An antibody Fv against a blue copper domain from Caudoviricetes

The target was a blue (type 1) copper domain-containing protein from Caudoviricetes, possibly a single domain of it. Its site spanned several beta strands and adjoining loops, mixing hydrophobic and acidic side chains.

Target sequence: MGYDGNLVFEPSEVTIAAGESVHFVNNMLPPHNVVVEDHPEISHEGLAMMPGEEFDVTFAEAGDYTYWCGPHKGAGMIGTVHVE

Starting Fv: VH: QVQLVQSGAEVKKPGSSVKVSCKASGGTDSSSRISWVRQAPGQGLEWMGWIASIRGKANYAQKFQGRVIITADESSNTAYMELNSLKSEDTAVYYCAKRYTHVSISPGTTTPEMKYIWGQGTMVTVSS VL: DIVLTQTPLSLPVSLGDQASISCRSSQSLLSSSGNNELHWYLQKPGQSPKLLIYKASNRASGVPDRFSGSGSGTDFTLKISRVEAEDLGVYFCSQDLISTAITFGAGTKLELK

Modelled complex:
């Protein structure tokens, strides 16, 4: 089904430098947020309800970070940020 | 949409200082890296340094160490570059720029991953 | 610092020509994650640089497919399959593999014969 293929972060895996941000753009099948595992301080927990909503999540420290959409974690809506 | 907007052109005398501002908007801010790059007339690009306020500390190109101060104000989403002890060879357009990685939430189509945004540039003329 | 050497520095063309610009790095730009951290920009007079190609071979948003990038490690090439008037300007390569020592090539001016 198209909605299973669309409950994703695309790309689902990215590499950035420490001190950089990931810029998220909201599209289909709301609500969505970005919950970073073990890092509530950098998570964007507020729900994005509208197409075109944009926000940054900024990573100060090197490491590997798993994140998910809270409402859609059970659907496998999960991503990874590698910070070098 | 993501934007970086810089302060206006300045004319300065040798020995003085200049402070250029760069305001981030459109879903991005000054907490992540904002870089400063300059370009003398008819010449190439020269990186000066960057700041990410979330990391609290600026990084400077060796050539500018000791003459440049790069700061950020999170409350106004603005980064600043101050260049001291100006000389005629500092005449250039000064740019701020930001690299960020784009991730689409539930997209219908594939989008490009990486984005670079540049401010419009600030001309600084140093003349006696 | 990583030195980027562009050739040629001036490239006169006729509209419809193929153009090829080289950027050579003094050391490998391949990151530990397997990405070549080499980017191409076009700068038109009076404008800020505009990203064309990122990570050696990926076209930025809105960039026509007549632009292509290739190469790995130390040798990189930007190609324009059929030059149009809007493509004229100065092309720069840049590297940010070492994030505290970002560098740029000297530029290649693409201009009409």
């Amino acid at each position: 089904m198209g909605y299973d293929g669309n409950l994703v972060f695309e790309p689902s895996e990215v590499t950035i430098a420490a001190g950089e941000s990931v810029h998220f753009v909201n599209n289909m099948l709301p609500p969505h947020n970005v919950v970073v595992e073990d890092h509530p301080e950098i998570s964007h927990e507020g729900l994005a309800m509208m197409p075109g909503e944009e926000f940054d999540v900024t990573f100060a420290e090197a490491g590997d970070y798993t994140y998910w959409c809270g409402p859609h974690k059970g659907a496998g809506m999960i991503g990874t940020v590698h910070v070098e | 949409q993501v934007q970086l907007v810089q302060s206006g052109a300045e004319v300065k005398k040798p020995g003085s200082s200049v402070k250029v501002s760069c305001k981030a908007s459109g879903g991005t801010d000054s907490s992540s890296r904002i870089s400063w790059v300059r370009q003398a007339p008819g010449q190439g690009l020269e990186w000066m340094g960057w700041i990410a306020s979330i990391r609290g500390k600026a990084n400077y190109a060796q050539k500018f160490q000791g003459r440049v101060i790069i700061t950020a104000d999170e409350s106004s989403n603005t980064a600043y570059m101050e260049l001291n002890s100006l000389k005629s060879e500092d005449t250039a357009v000064y740019y701020c720029a930001k690299r960020y990685t784009h991730v689409s939430i539930s997209p219908g189509t594939t989008t490009p991953e990486m984005k670079y945004i540049w401010g419009q540039g600030t001309m600084v003329t140093v003349s006696s | 610092d990583i030195v980027l050497t562009q050739t040629p520095l001036s490239l006169p063309v006729s509209l419809g020509d193929q153009a090829s610009i080289s950027c050579r790095s003094s050391q490998s730009l391949l990151s530990s994650s397997g990405n070549n951290e080499l980017h191409w920009y076009l700068q038109k007079p009076g404008q800020s640089p505009k990203l064309l190609i990122y990570k050696a071979s990926n076209r930025a948003s809105g960039v026509p497919d007549r632009f292509s990038g290739s190469g790995s490690g130390t040798d990189f090439t930007l190609k324009i399959s059929r030059v149009e008037a809007e493509d004229l300007g100065v092309y720069f390569c840049s590297q940010d593999l070492i994030s505290t020592a970002i560098t740029f090539g000297a530029g290649t001016k693409l201009e009409l014969k």

The structures and binding effects described here, however plausible, were computed and never measured. Numbering runs sequentially along each chain, without an antibody scheme.

In the starting model, heavy-chain CDR-H3 ran alongside target Ser21 to Asn27, pairing backbone to backbone. CDR-H1 lay near target Asp56 and Thr58, and CDR-H2 near Gly19 and Ala60. Each trial was compared with the template, the best design up to that point, initially the starting Fv.

In the first trial, heavy-chain Ser32Tyr, in CDR-H1, came out far behind in the prediction. Serine had nestled against target Glu20, Ser21 and Thr58, hydrogen bonding to Ser21, whereas tyrosine only grazed Glu20. The ring was probably too large for this close approach.

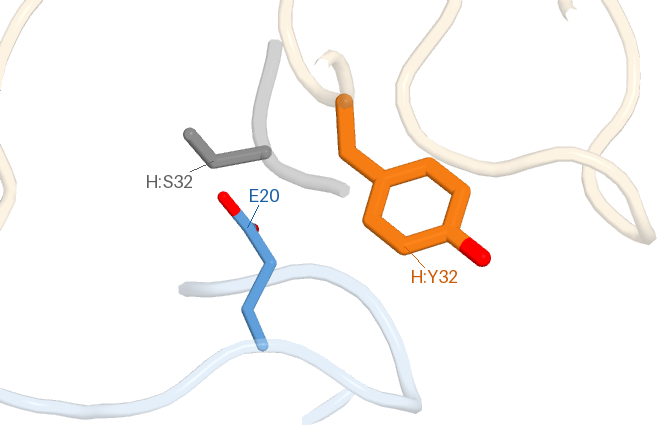
Heavy-chain Ser32Tyr near target Glu20, with the old binder laid onto the new pose, the old side chain gray, the new one orange and target residues blue. In every panel, a dashed line is a polar contact in that particular model; a bond that most other predictions lack is treated as absent in the text.

Heavy-chain Thr110Leu, in CDR-H3, also fell far behind. Threonine had rested on target Glu10; leucine lay against Asn27 instead, and distant contacts with target His23, Asp56 and Thr58 were lost. The longer side chain may have shifted the way the Fv sat.

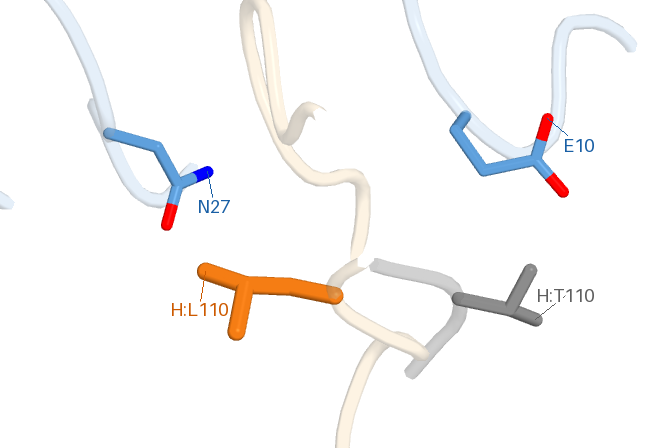
Heavy-chain Thr110Leu with target Glu10 and Asn27.

The prediction put heavy-chain Thr28Pro, in CDR-H1, far behind as well. Threonine had hydrogen bonded to target Asp56, while proline made no lasting contact, and the backbone bond from neighboring heavy-chain Gly27 to Asp56 disappeared. Proline has neither a hydroxyl nor an amide hydrogen to offer a carboxylate.

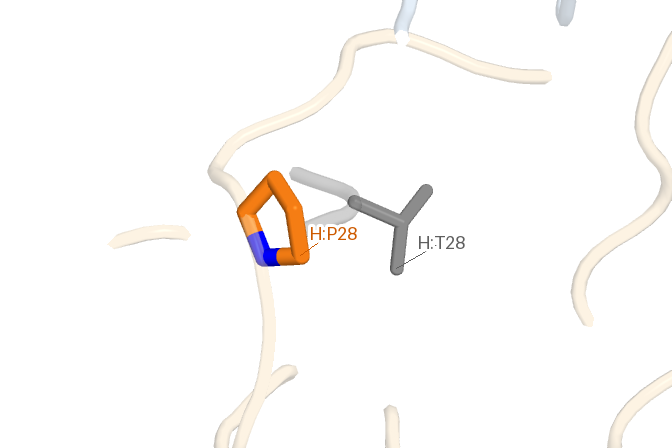
Heavy-chain Thr28Pro, with the old binder laid onto the new pose and no target residue close enough to draw.

Heavy-chain Ser106Phe, at the tip of CDR-H3, came out behind. Serine had hydrogen bonded to the backbone of target Asn6 and Met28. Phenylalanine gave up those bonds and lay against target Asn6, Met28 and Leu29, keeping the backbone pairing with Val8. The added hydrophobic contact apparently did not pay for bulk in this turn.

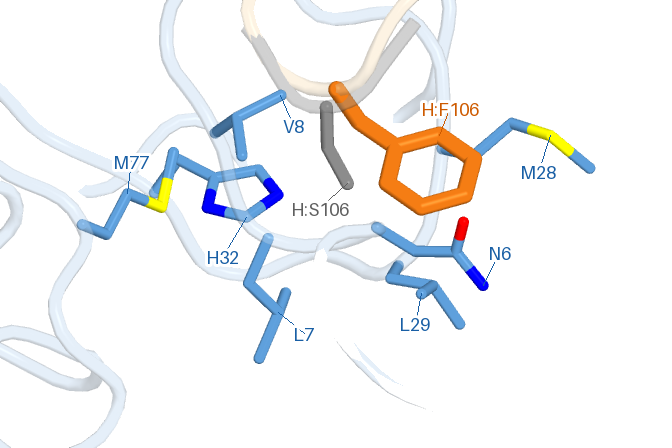
Heavy-chain Ser106Phe among target Asn6, Val8, Met28 and Leu29.

One position earlier, heavy-chain Ile105Arg landed far behind the template. Isoleucine had been tucked among target Phe9, Phe24, Val25, Asn26, His32 and Phe55, with its backbone bonded to Val25 and Asn27. The arginine variant could not be placed reliably on the target, plausibly because this largely nonpolar pocket could not accommodate a long, charged side chain.

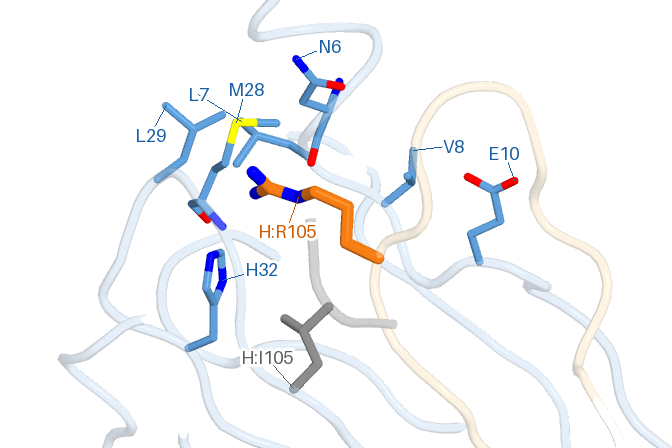
Heavy-chain Ile105Arg laid onto the earlier design's pose, near target Val8, Glu10, Met28 and His32.

Heavy-chain Ser106Gly came out ahead in the prediction and became the template. Of serine's contacts, glycine retained only the backbone pairing with target Val8. Its neighbors adjusted: heavy-chain Ser104 gained a hydrogen bond to target Asn27, and heavy-chain Pro107 moved from target Glu10 to Asn6. Glycine's small size and backbone freedom probably let the turn settle more comfortably.

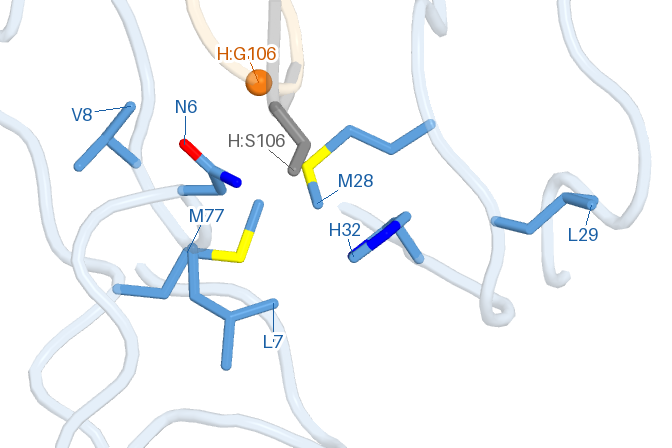
Heavy-chain Ser106Gly among target Asn6, Val8 and Met28.

On this template, heavy-chain Ser104Ile, in CDR-H3, came out behind. Isoleucine preserved the backbone pairing with target Glu10 and touched Val25, but could not replace serine's hydrogen bond to Asn27. A small polar side chain seemed better suited to these partly polar surroundings.

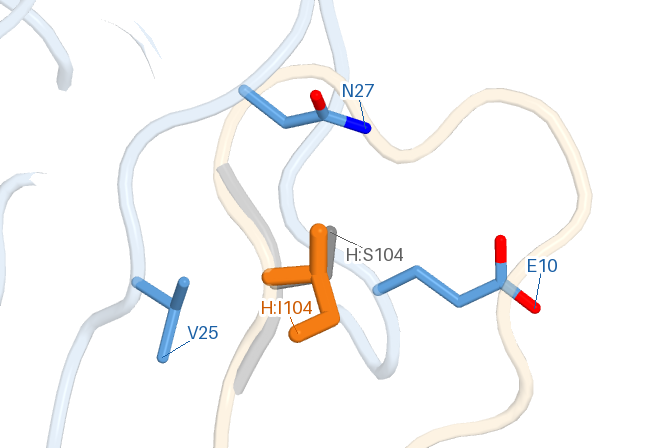
Heavy-chain Ser104Ile with target Glu10, Val25 and Asn27.

Light-chain Asn35Tyr, in CDR-L1, finished about level with the template and was not kept. Neither side chain made a persistent contact with the target, so the ring presumably had little to act on.

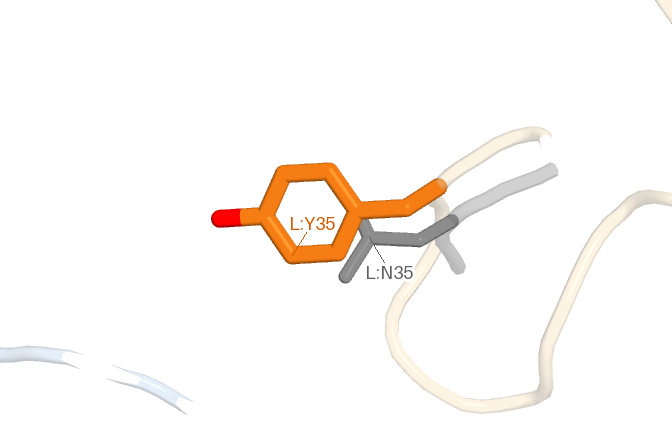
Light-chain Asn35Tyr, with no target residue close enough to draw.

Heavy-chain Thr110Pro likewise left the prediction essentially unchanged, and the template stood. Threonine by now only brushed target Glu10 and Pro11, and proline did the same. Set beside the leucine result on the earlier template, this suggested that compactness mattered more here than a hydroxyl.

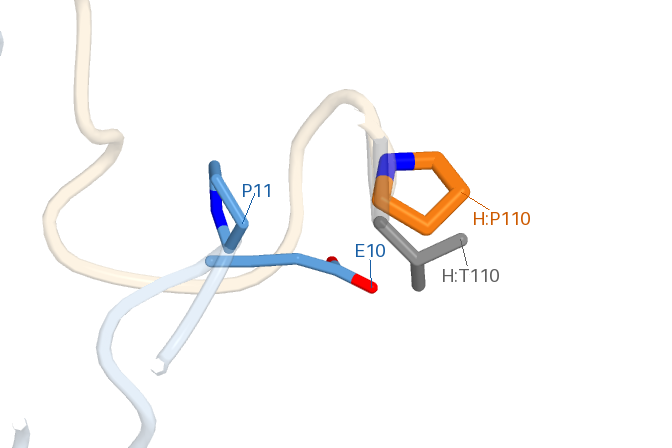
Heavy-chain Thr110Pro beside target Glu10 and Pro11.

With heavy-chain Gly108Lys, in CDR-H3, the design dropped behind. Glycine's backbone had hydrogen bonded to target Glu10. Lysine lost that bond and merely skimmed Glu10 and Asn27, forming no salt bridge despite its complementary charge.

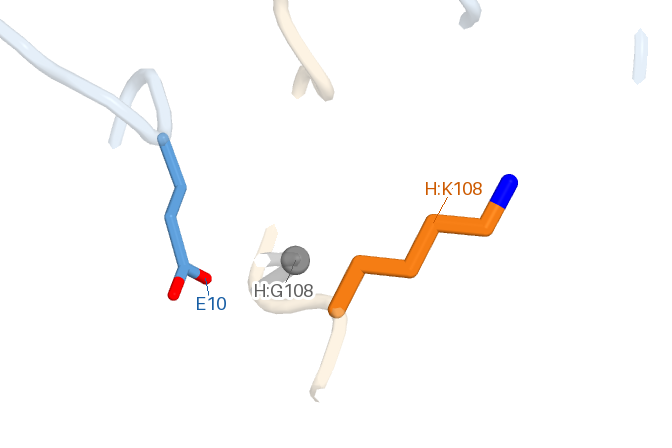
Heavy-chain Gly108Lys beside target Glu10.

Heavy-chain Tyr100Phe, also in CDR-H3, drew roughly even and was set aside. Both rings rested on target His23, which suggested that the tyrosine hydroxyl contributed little.

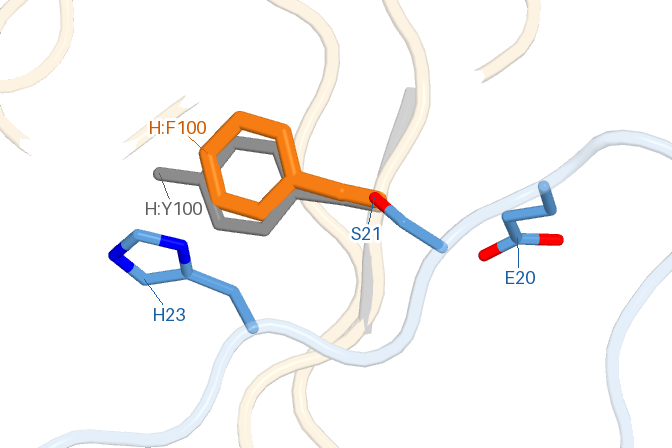
Heavy-chain Tyr100Phe with target Glu20, Ser21 and His23.

The prediction placed heavy-chain Pro107Leu, at the CDR-H3 tip, behind the template. Proline had touched target Asn6 and Met28; leucine lay against Asn6 and Val8 and added a backbone bond to Asn6. However, the bond from heavy-chain Gly108 to target Glu10 was lost, so proline's rigid ring may have been holding the turn in shape.

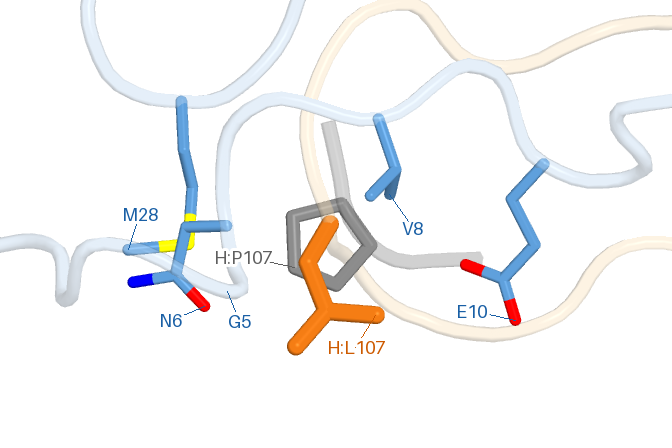
Heavy-chain Pro107Leu near target Asn6, Val8, Glu10 and Met28.

Heavy-chain Ser32Asn came out behind. In this template serine sat against target Glu20 and Thr58, whereas asparagine made only glancing contact with Ser21 and Thr58. Heavy-chain Gly27 and Thr28 also lost their bonds to target Asp56, although heavy-chain Lys98 gained a salt bridge there. As with tyrosine, a larger residue seemed to unseat CDR-H1.

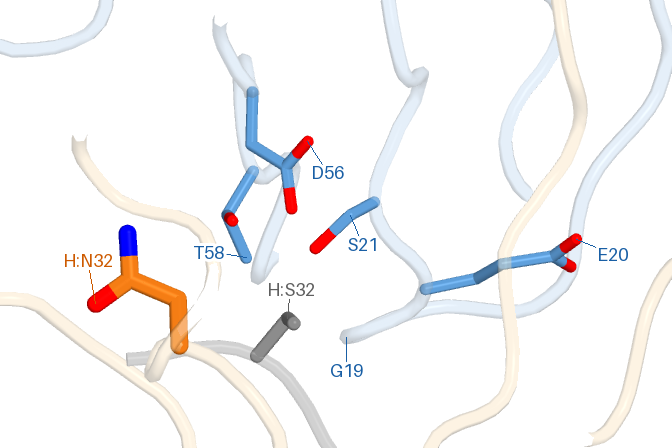
Heavy-chain Ser32Asn among target Glu20, Ser21, Asp56 and Thr58.

Heavy-chain Gly106Tyr fell far behind in the prediction. Tyrosine kept the backbone pairing with target Val8 and added contact with Asn6 and Met28, but heavy-chain Ser104 lost its bond to target Asn27, and heavy-chain Ile105 exchanged target Phe55 for Met77. Like phenylalanine, it pointed to a turn with little tolerance for bulk.

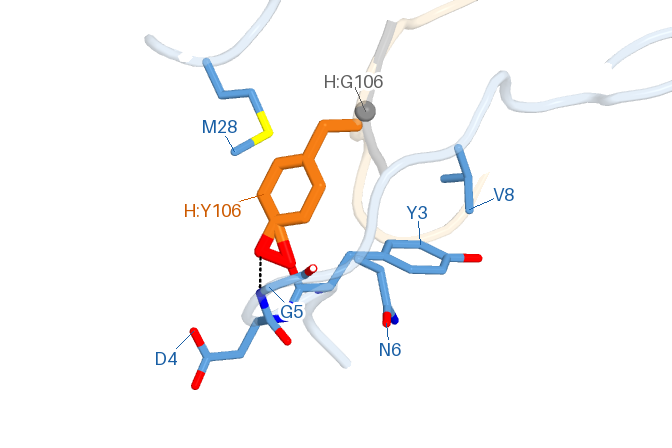
Heavy-chain Gly106Tyr near target Asn6, Val8 and Met28.

Heavy-chain Gly108Arg, too, ended up behind. Arginine lay against target Glu10 without forming a salt bridge, and glycine's backbone bond was lost. With both lysine and arginine, heavy-chain Pro112 also left target Val14, suggesting that the loop conformation allowed by glycine was worth more than a positive charge.

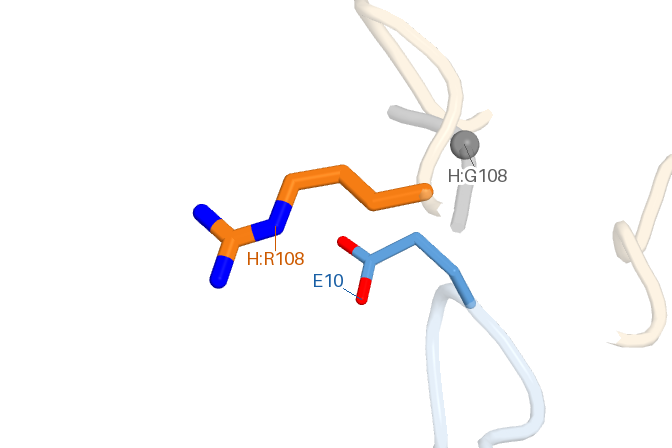
Heavy-chain Gly108Arg beside target Glu10.

Heavy-chain Ala52Leu, in CDR-H2, came out far ahead in the prediction and became the template. Leucine touched target Gly19, as alanine had. Elsewhere, heavy-chain Arg55 gained a salt bridge to target Glu61, and heavy-chain Asp29 made a backbone bond to target Asp56 while heavy-chain Gly27 lost its own. Leucine may have better filled the space over a target residue with no side chain, though the contacts did not explain so large a gain.

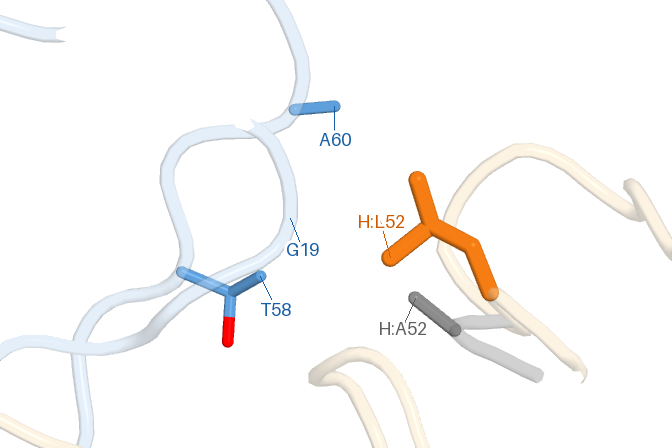
Heavy-chain Ala52Leu with target Gly19, Thr58 and Ala60.

Against this template, heavy-chain Arg99Pro, at the base of CDR-H3, came out far behind. Proline still touched target Glu20, but arginine's salt bridge to it was gone, as were the hydrogen bonds from heavy-chain Thr101. Light-chain Asp96 now lay near the same carboxylate. Lost charge pairing, repulsion and a constrained backbone could all have contributed.

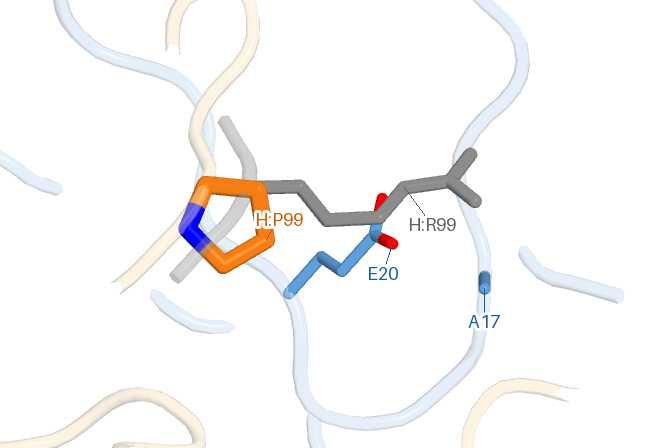
Heavy-chain Arg99Pro with target Ala17 and Glu20.

Heavy-chain Arg55Asp, in CDR-H2, came out about even and was not adopted. Arginine had touched target Ala60 and formed a salt bridge with Glu61, whereas aspartate put a like charge beside Glu61. That the reversal mattered so little suggested a peripheral, perhaps solvent-exposed pairing, unlikely to account for the gain from leucine at heavy-chain position 52.

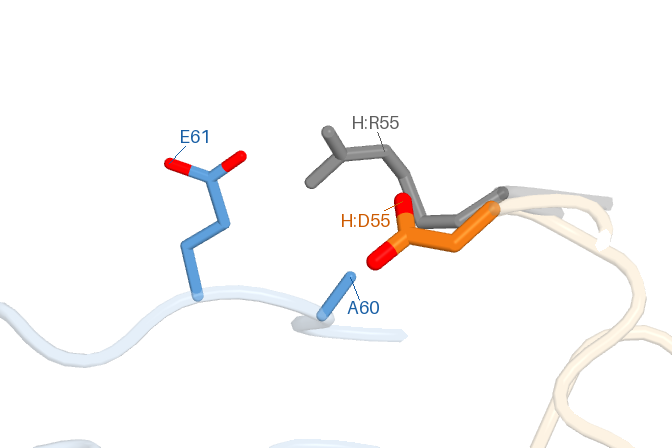
Heavy-chain Arg55Asp with target Ala60 and Glu61.

The best design overall carried heavy-chain Ser106Gly + Ala52Leu. It came out far ahead of the starting Fv in the prediction, with a confidently modelled interface.

Final Fv: VH: QVQLVQSGAEVKKPGSSVKVSCKASGGTDSSSRISWVRQAPGQGLEWMGWILSIRGKANYAQKFQGRVIITADESSNTAYMELNSLKSEDTAVYYCAKRYTHVSIGPGTTTPEMKYIWGQGTMVTVSS VL: DIVLTQTPLSLPVSLGDQASISCRSSQSLLSSSGNNELHWYLQKPGQSPKLLIYKASNRASGVPDRFSGSGSGTDFTLKISRVEAEDLGVYFCSQDLISTAITFGAGTKLELK

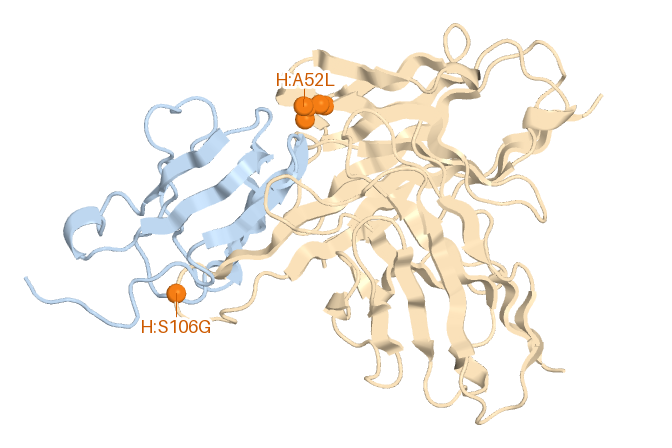
The whole final complex, with the target pale blue, the binder pale orange and the side chains that differ from the start as orange spheres.

For this target, the predictions favored a CDR-H3 that paired its backbone with the target strand through heavy-chain Thr101, Val103 and Ile105. Val103, never varied, covered target Phe9, Val22 and Phe24, while the hydrophobic Ile105 filled the adjacent pocket. The surrounding heavy-chain turn did best with small or shape-setting residues: serine at 104, glycine at 106 and 108, proline at 107, and threonine or proline at 110. Elsewhere on the heavy chain, the models preferred Arg99 opposite target Glu20, Thr28 bonded to target Asp56, a small serine at 32 and leucine at 52 over target Gly19. Either ring tried at heavy-chain 100 served against target His23, and heavy-chain 55 and light-chain 35 tolerated the changes made.

The predictions disfavored charge in the hydrophobic pocket, aromatic bulk at heavy-chain 32 or 106, leucine at 110, and proline at 28 or 99. Nor did they reward placing a basic residue near target Glu10 at the cost of a backbone hydrogen bond.